The target is an archaeal plasmid stabilization system protein, or possibly one domain of it.

Target sequence: MGRYSVLISKKADKFLSSKIDKKIKRKILDEILDLEDFPFLALSHDMAKIKGRDNYYRFRIGSVRIIFRIEKSDRKIFIEKIDLRGSAYK

Starting antibody Fv, with each chain numbered sequentially: VH: QVQLQQSGPDVVRPGVSVKISCKGSGYIFTDEGMHWVKQSHAKSLEWIGVILPSNGHTKYNQKFKGKAAITVDKSSSTAYLELARLTSEDSAIYYCASVNKDDRRLYWGQGTSVTVSS VL: DIVLTQSPATLSVTPGDSVSLSCRASQTIEDNAHWYQQKSHESPRLLIKYVNQKLSGIPSRFSGSGSGTDFTLSINSVETEDFGMYFCQQIDGDGATFGAGTKLELK

A model of the two together, with the target as the first chain:
Amino acid sequence: MGRYSVLISKKADKFLSSKIDKKIKRKILDEILDLEDFPFLALSHDMAKIKGRDNYYRFRIGSVRIIFRIEKSDRKIFIEKIDLRGSAYK
Amino acid sequence: QVQLQQSGPDVVRPGVSVKISCKGSGYIFTDEGMHWVKQSHAKSLEWIGVILPSNGHTKYNQKFKGKAAITVDKSSSTAYLELARLTSEDSAIYYCASVNKDDRRLYWGQGTSVTVSS
Amino acid sequence: DIVLTQSPATLSVTPGDSVSLSCRASQTIEDNAHWYQQKSHESPRLLIKYVNQKLSGIPSRFSGSGSGTDFTLSINSVETEDFGMYFCQQIDGDGATFGAGTKLELK
């Protein structure tokens, strides 16, 4: 029913399958679902276009960064990367 | 069950500020962006800005930068719109609005009338 | 900035009439056009998002069409409860813009 189908890359899926806090994972999934109605539901988020890369966006949920790409012609959003800056993940 | 309850009407003199409140209930306040919208006497609607209560991130219509400040108090589930250095052009009805993630519906407060009177 | 121009400013009709309300954008907004209804003494109500996606509970007499710069809200067989203001809106990553509205009133 949303404007876009949201697809998760292998890299992003690997992050979501890692040992991250269940509450944080739920929040990430909820915010990804909001992208189905981009930009209607996403306007409140800490979001920016990525400089030099048309149709790529970054948004943040606390220390989590999400990179996504919009393919308007196909009505698809690809979640390209999810990472957690400043975590012990290193 | 989602309700956005706004503070009552204000009549103020030019040059002062006013602070309007919007209390959310029936949902998880920190999950949703809270928007503010101005409706002038000509009935036109203008989006003022939005805040995400969980981290305080804000975004403003350029027209309202320097005029409006949006804040939240998470402990009382209340968002605020402060309007500075009021003039007669600020006389309007101000609405808060939020989308509930559970049902994807847009909910509005009842509106707060601000009248700037000399 | 994107400007949305609604016409006409006022439509005076008799219940049962069919009407079309126009919204024109100053530049292409693709399908980022949304429609709101505001009845007298009420808050705005979202009717349609993304040109033609009606929200749950919106009567079948309402429909939306258009693309690019030209968008239309159609009401087939106006009911007395439909009188009020109608606004179009566009949303992008930087904010939202409303048209000035069309007043639908009893003739």
């Amino acid at each position: 029913m949303g404007r876009y189908s949201v697809l998760i890359s292998k890299k992003a899926d690997k992050f979501l399958s890692s040992k991250i806090d269940k509450k944080i994972k739920r929040k990430i999934l909820d915010e990804i679902l909001d992208l189905e109605d981009f930009p209607f539901l996403a306007l409140s988020h800490d979001m920016a276009k990525i400089k030099g890369r048309d149709n790529y966006y970054r948004f943040r949920i606390g220390s989590v960064r999400i990179i996504f790409r919009i393919e308007k012609s196909d009505r698809k959003i690809f979640i390209e990367k999810i990472d957690l800056r400043g975590s012990a993940y290193k | 069950q989602v309700q956005l309850q706004q503070s009552g009407p204000d009549v103020v003199r030019p040059g002062v500020s006013v602070k309007i409140s919007c209390k959310g209930s029936g949902y998880i306040f920190t999950d949703e962006g809270m928007h503010w919208v101005k409706q002038s006497h000509a009935k036109s609607l203008e989006w003022i800005g939005v805040i995400l209560p969980s981290n305080g991130h804000t975004k403003y219509n350029q027209k309202f930068k320097g005029k409006a400040a949006i804040t939240v108090d998470k402990s009382s589930s209340t968002a605020y719109l402060e309007l500075a250095r009021l003039t007669s052009e600020d006389s309007a009805i101000y609405y808060c609005a939020s989308v509930n993630k559970d049902d994807r519906r847009l909910y509005w407060g009842q509106g707060t009338s601000v009248t700037v009177s000399s | 900035d994107i400007v949305l121009t609604q016409s006409p400013a006022t439509l005076s009709v008799t219940p049962g009439d069919s009407v079309s309300l126009s919204c024109r954008a100053s530049q292409t907004i693709e399908d980022n056009a949304h429609w709101y209804q505001q009845k007298s003494h009420e808050s705005p109500r979202l009717l349609i998002k993304y040109v033609n996606q009606k929200l749950s509970g919106i009567p079948s007499r309402f429909s939306g069409s258009g693309s690019g710069t030209d968008f239309t809200l159609s009401i087939n067989s106006v009911e007395t409860e439909d009188f009020g203001m109608y606004f179009c809106q566009q949303i992008d990553g930087d904010g939202a813009t409303f048209g000035a509205g069309t007043k639908l009133e009893l003739k």

All structures and effects described here are predictions, and none rests on measurement.

## Light-chain G95T

The predicted outcome of light-chain G95T for engagement of the target is an improvement. In CDR-L3, threonine only grazes target L43, as glycine did. Elsewhere, heavy-chain R104 gains a hydrogen bond to the backbone of target L33 and light-chain K49 meets target F40, while light-chain Y50 and I91 lose packing against target D37 and P39, respectively. The benefit may be indirect, through a less flexible loop. This variant becomes the running best.

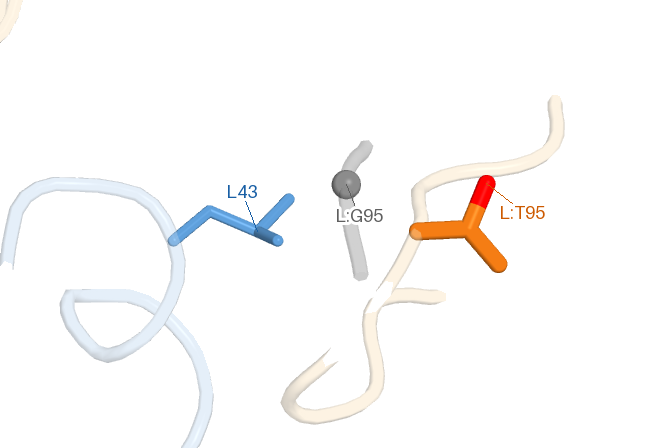
Light-chain G95T near target L43, with the old side chain gray, the new one orange and target residues blue. In every panel, a dashed line is a polar contact in that particular model; only those that persist from model to model count as bonds in the text.

## Light-chain N32W

With light-chain N32W installed, the Fv is expected to be a roughly equivalent binder. The CDR-L1 asparagine hydrogen-bonds to target R3 and rests against P39. Tryptophan keeps P39 and reaches target F38 and K72, but gives up that bond, and heavy-chain H57 and R104 each lose a contact. The gains and losses appear to cancel, and N32 stays.

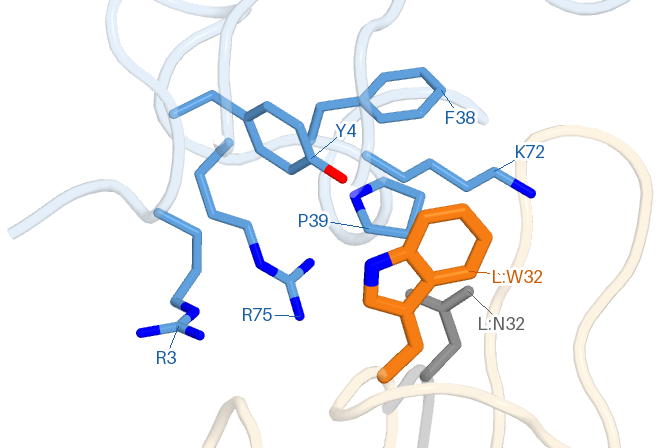
Light-chain N32W among target R3, F38, P39 and K72.

## Light-chain T95P

The light-chain T95P variant loses much of its predicted affinity. Threonine has only marginal contact with target L43, yet with proline the complex cannot be modelled reliably. Proline restricts the backbone and removes its amide hydrogen, which may distort CDR-L3. T95 is retained.

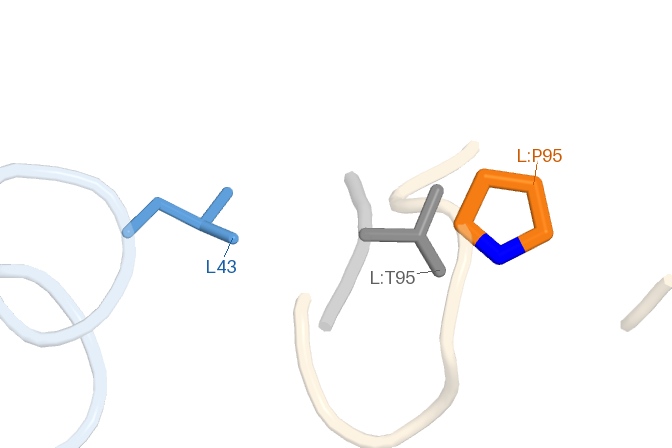
Light-chain T95P near target L43, superimposed on the earlier pose.

## Heavy-chain G33D and K59R, light-chain Y50D and I91L

According to the prediction, the variant combining heavy-chain G33D and K59R with light-chain Y50D and I91L binds far worse than the running best. No dependable pose emerges. Previously, heavy-chain G33 lay at the edge of target S44, K59 bonded to the backbone of target M47, and light-chain I91 touched target F40 and L43. Light-chain Y50 covered target R3 and F38 to F40, so replacing it with a small acid beside target D37 is a plausible cause, though the mutations cannot be separated. None is kept.

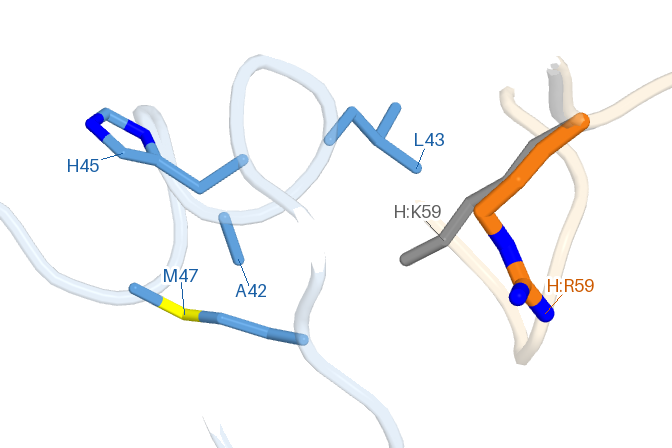
Heavy-chain K59R with target A42, L43, H45 and M47, superimposed on the earlier pose.

## Light-chain Y50F

Light-chain Y50F probably leaves the Fv binding about as tightly as before. The CDR-L2 tyrosine hydrogen-bonds to target D37 and to the backbone of D37, F38 and F40. Phenylalanine forms none of these bonds but still lies against D37, P39 and F40, suggesting that the ring matters more than the hydroxyl. The running best keeps Y50.

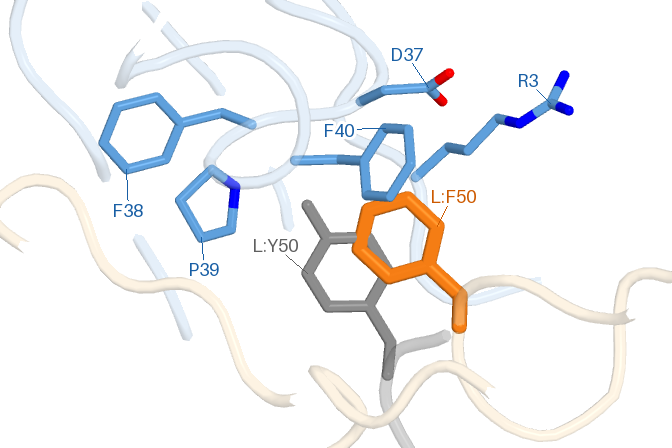
Light-chain Y50F beside target R3, D37, F38, P39 and F40.

## Heavy-chain N55Q and V99L, light-chain K49D and Y50I

Heavy-chain N55Q and V99L, modelled together with light-chain K49D and Y50I, give a large loss in predicted affinity. The variant has no trustworthy pose. In the running best, heavy-chain N55 skims target D46 and V99 contacts target L41, while light-chain K49 forms a salt bridge with target D37. K49D would turn that attraction into repulsion, and Y50I removes the ring beside target F40. Either could contribute, but neither is tested alone, and the set is discarded.

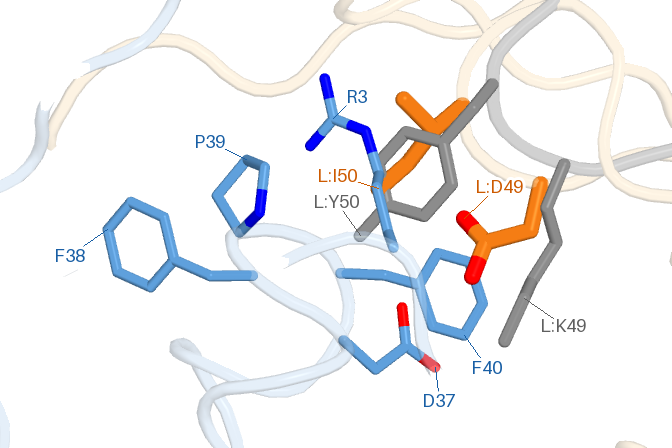
Light-chain Y50I and K49D with target R3 and D37 to F40, superimposed on the earlier pose.

## Light-chain E30P

For light-chain E30P, the computed outcome is a large loss of target engagement. The CDR-L1 glutamate lies along target K72 and forms a salt bridge with it, whereas the proline variant cannot be placed with confidence. Loss of the charge, strain in the loop, or both may be responsible. E30 remains.

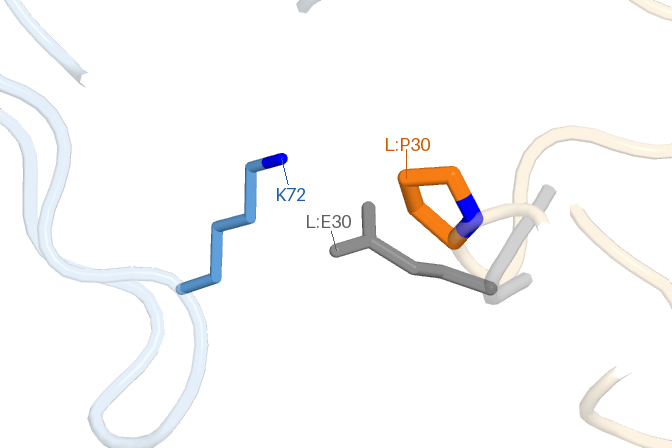
Light-chain E30P near target K72, superimposed on the earlier pose.

## Heavy-chain N55S

With heavy-chain N55S in place, the Fv is predicted to be a superior binder. The CDR-H2 asparagine only brushes target D46, and serine makes no consistent contact at all. Heavy-chain R104 also loses its bond to target L33, and light-chain E30 its packing against target K72. The contacts do not explain the gain, but S55 is carried forward.

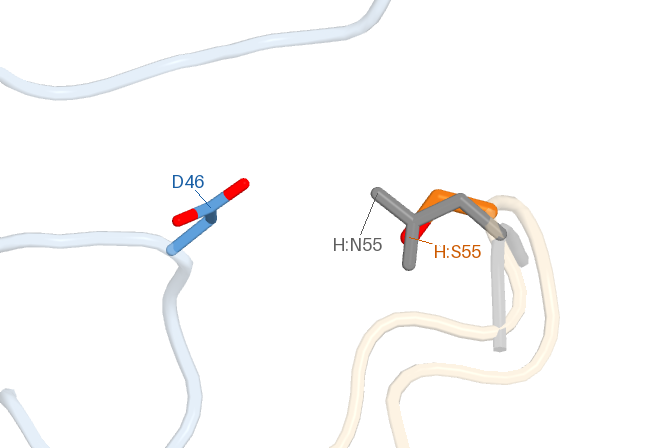
Heavy-chain N55S near target D46.

## Light-chain D92E

The light-chain D92E variant suffers a steep fall in predicted affinity. Aspartate at this CDR-L3 position hardly meets target P39, while the longer glutamate forms a salt bridge with target K49. The Fv settles differently, however: heavy-chain K59 gains a bond to the backbone of target H45, but light-chain N32 and Y50 lose hydrogen bonds to target R3 and D37, respectively. The new ion pair seems not to repay the rearrangement, and D92 stays.

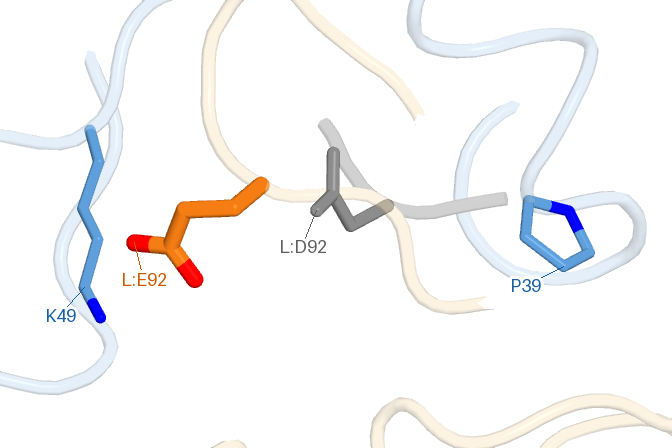
Light-chain D92E with target P39 and K49.

## Heavy-chain H57N and K101S, light-chain N32Q and H34K

In the prediction, heavy-chain H57N and K101S with light-chain N32Q and H34K bind the target far worse than the running best. No credible complex results. Heavy-chain H57 had rested on target D46, and light-chain N32 had engaged target R3 and P39. K101S removes the charge that paired with target E31 and D34, while H34K puts a charge against the nonpolar target F40. Both look unfavorable, but the cause is unresolved and all are dropped.

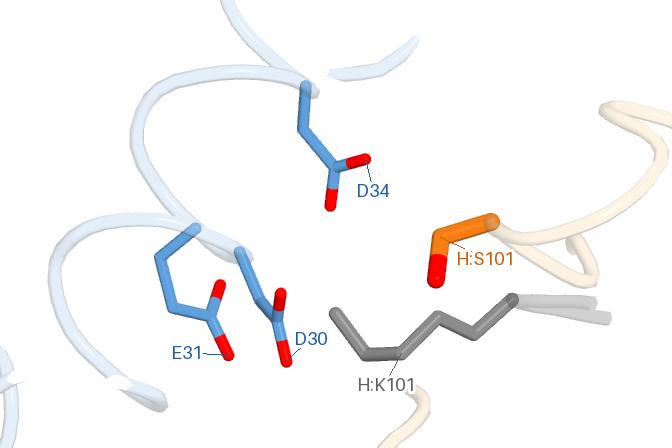
Heavy-chain K101S with target D30, E31 and D34, superimposed on the earlier pose.

## Light-chain G93V

Light-chain G93V probably leaves the Fv binding more tightly. Glycine in CDR-L3 scarcely reaches target A42 and L43, whereas valine nestles against target F38, A42 and Y57. Covering this largely nonpolar patch apparently outweighs the loss of a hydrogen bond between light-chain Y50 and target D37. V93 joins the running best.

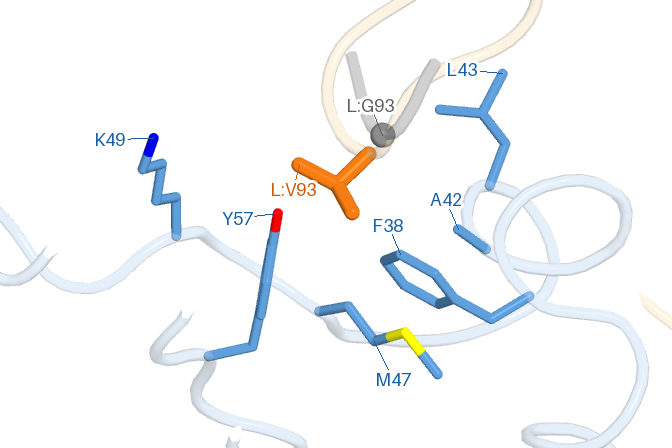
Light-chain G93V among target F38, A42, L43 and Y57.

## Heavy-chain G33D

Heavy-chain G33D, now assessed alone, shows a large loss in predicted affinity. Glycine in CDR-H1 sits just beside target S44. Aspartate hydrogen-bonds to target H45, and light-chain D92 and V93 gain contacts with target K49 and M47, respectively. However, heavy-chain H35 loses its bond to S44, and heavy-chain L52 its packing against S44 and D46. A side chain here seems to crowd this target loop, which may also have hurt the earlier combination containing G33D. Glycine is retained.

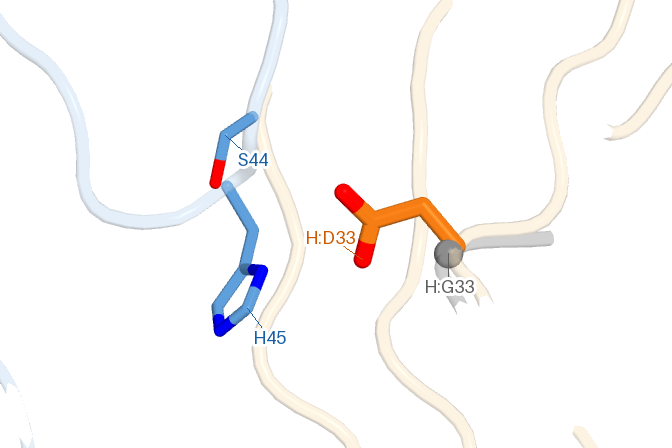
Heavy-chain G33D beside target S44 and H45.

## Heavy-chain G33F and K101R, light-chain V93A and T95N

The predicted result of heavy-chain G33F and K101R with light-chain V93A and T95N is a severe loss of engagement. The model finds no reliable arrangement. Heavy-chain K101 and light-chain T95 had only slight contact, with target E31 and D34 and with target L43, respectively. G33F adds bulk beside target S44, and V93A shortens the side chain covering target F38, A42 and Y57. These are reasonable suspects, although neither is isolated, and the running best is unchanged.

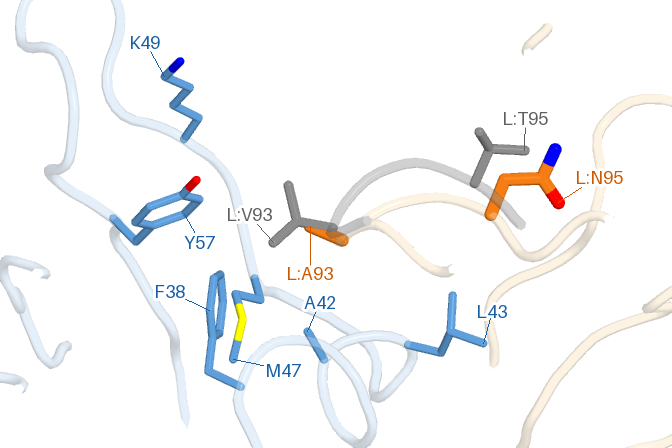
Light-chain V93A and T95N near target F38, A42, L43 and Y57.

## Heavy-chain L52N, H57N, K101R and L106V

With heavy-chain L52N, H57N, K101R and L106V installed, the Fv is expected to be a better binder. In CDR-H2, L52 lay against target S44, H45 and D46, whereas N52 hydrogen-bonds to the S44 backbone and to D46. N57 keeps the histidine's contact with D46 and adds a hydrogen bond, and heavy-chain S55 now bonds to D46 too.

In CDR-H3, R101 replaces the lysine's weak contacts with a salt bridge to target D34 and a bond to the backbone of target D30. V106 reaches target F40, which leucine did not steadily touch. The heavy-chain G33 backbone bonds to target S44 as H35 lets go, and heavy-chain V50 meets target L43. Better polar complementarity may explain the gain, but the credit belongs to the set, which is carried forward whole.

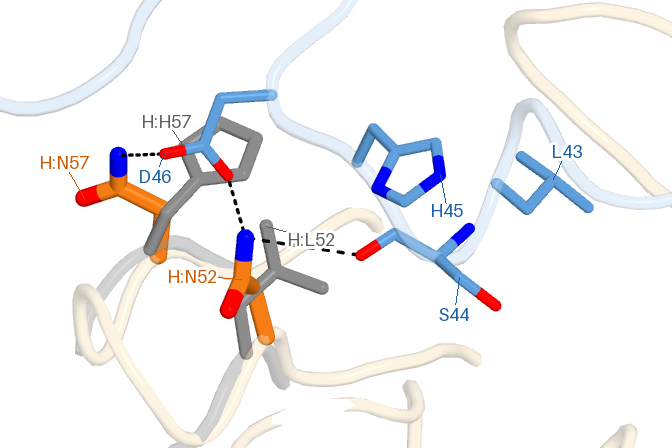
Heavy-chain L52N and H57N with target L43, S44, H45 and D46.

## Heavy-chain N52I

The heavy-chain N52I variant loses predicted affinity. Isoleucine lies against target S44, H45 and D46, much as leucine did, but cannot supply asparagine's hydrogen bonds. Heavy-chain H35 regains its bond to S44, while G33 and S55 lose theirs to S44 and D46, and N57 its packing against D46. N52 thus appears to support the surrounding polar network, and it stays.

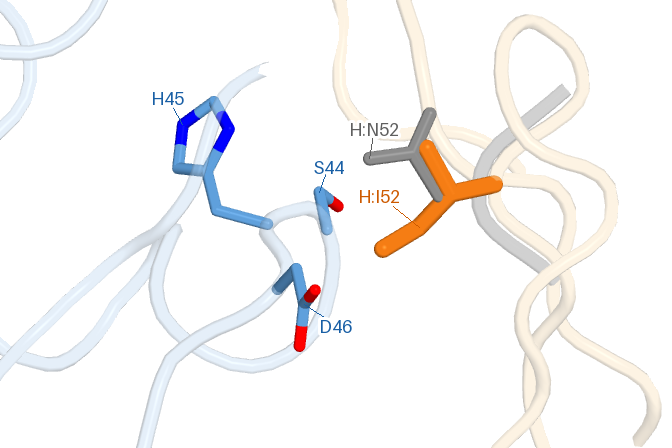
Heavy-chain N52I beside target S44, H45 and D46.

## Light-chain V93I

According to the prediction, light-chain V93I binds much the same as the running best. Both side chains contact target F38, A42 and Y57, with isoleucine exchanging M47 for A48 and K49. The patch evidently accepts either branched hydrophobic residue, and valine is kept.

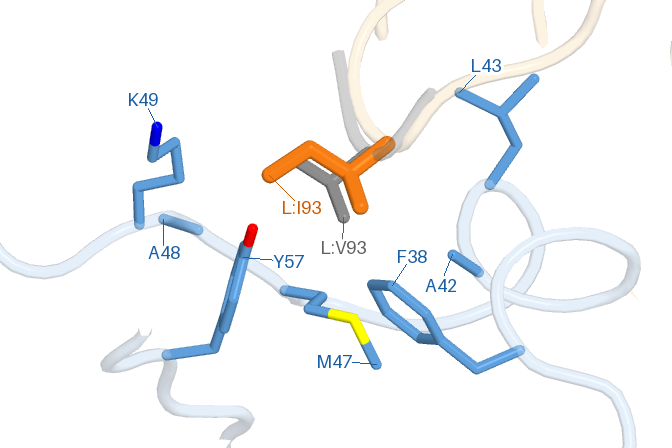
Light-chain V93I among target F38, A42, M47, A48, K49 and Y57.

## Heavy-chain N52D, K59E and R101L, light-chain D94R

Heavy-chain N52D, K59E and R101L with light-chain D94R probably leave the Fv binding far less tightly. D52 brings a negative charge close to target D46, E59 loses the bond to the target M47 backbone, and L101 abandons target D30 and D34 for L41, S44 and H45. Light-chain R94, where aspartate only skirted target L43, forms a salt bridge with D46 and contacts H45 and M47. The Fv moves, and heavy-chain W47 and V50 release L43 as V99 meets it. Repulsion and lost polar contacts plausibly contribute, and none of the mutations is adopted.

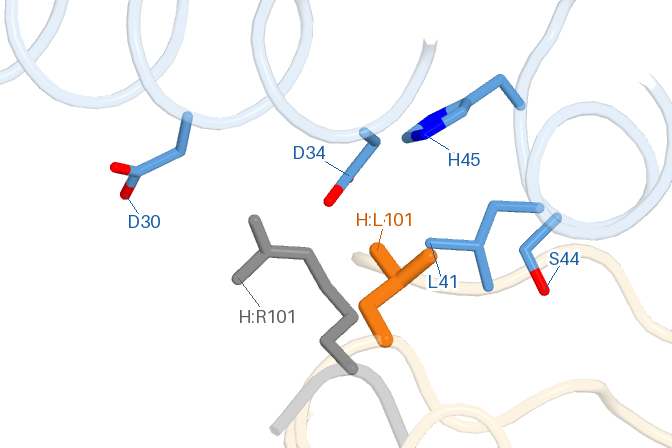
Heavy-chain R101L with target D30, D34, L41, S44 and H45.

## Light-chain E30D

Light-chain E30D yields essentially no change in computed affinity. Aspartate loses glutamate's packing against target K72 but preserves the salt bridge, suggesting that charge matters more than length here. E30 remains.

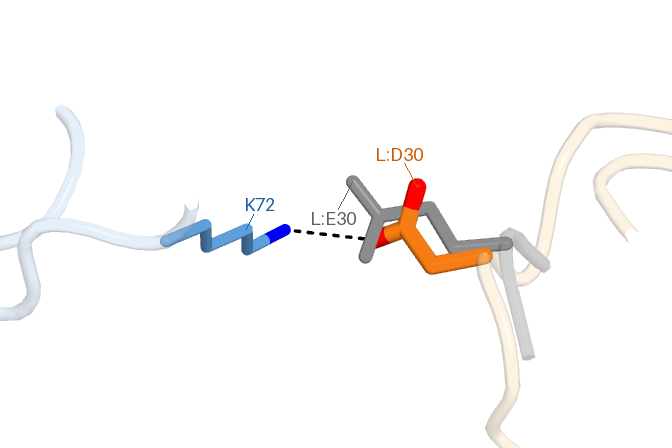
Light-chain E30D near target K72.

## The final design

The best design overall carries light-chain G93V and G95T and heavy-chain L52N, N55S, H57N, K101R and L106V. It is predicted to bind far better than the starting Fv, with a confidently modelled interface.

Final sequence: VH: QVQLQQSGPDVVRPGVSVKISCKGSGYIFTDEGMHWVKQSHAKSLEWIGVINPSSGNTKYNQKFKGKAAITVDKSSSTAYLELARLTSEDSAIYYCASVNRDDRRVYWGQGTSVTVSS VL: DIVLTQSPATLSVTPGDSVSLSCRASQTIEDNAHWYQQKSHESPRLLIKYVNQKLSGIPSRFSGSGSGTDFTLSINSVETEDFGMYFCQQIDVDTATFGAGTKLELK

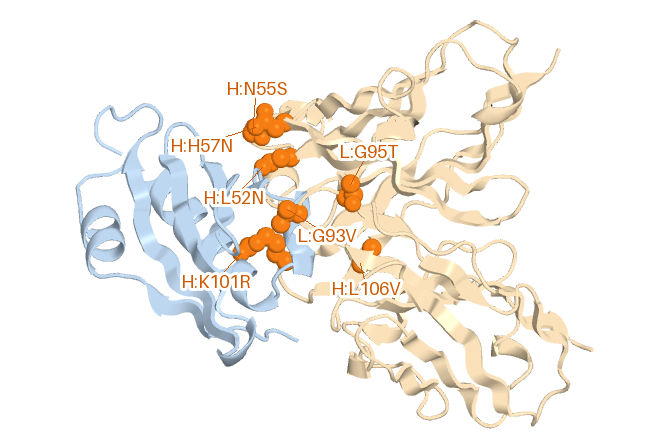
The final complex, with the target pale blue, the Fv pale orange and side chains that differ from the start as orange spheres.

The predictions favor nonpolar cover for target F38 to L43. An aromatic ring at light-chain position 50 lies against target P39 and F40, with F40 also enclosed by light-chain H34, L46 and I91 and heavy-chain V99 and V106. Heavy-chain H35, W47 and V50 gather around target L43. Valine or isoleucine at light-chain position 93 covers target F38, A42 and Y57.

Around this center, the models favor matched polar groups. Target S44 and D46 suit small, neutral hydrogen-bonding residues at heavy-chain positions 52, 55 and 57, with glycine at 33 leaving room. Acidic target D34 and D37 pair with heavy-chain R101 and R104 and light-chain K49. Basic target K72 pairs with either acid at light-chain position 30, and target R3 and R75 with light-chain D31.

The predictions disfavor proline at light-chain positions 30 and 95, glutamate at light-chain 92, aspartate at heavy-chain 33 and isoleucine at heavy-chain 52. On the weaker evidence of combined mutations, they also argue against bulk beside target S44 and acids facing target D37 or D46. A new salt bridge appears to offer little when it displaces the rest of the interface.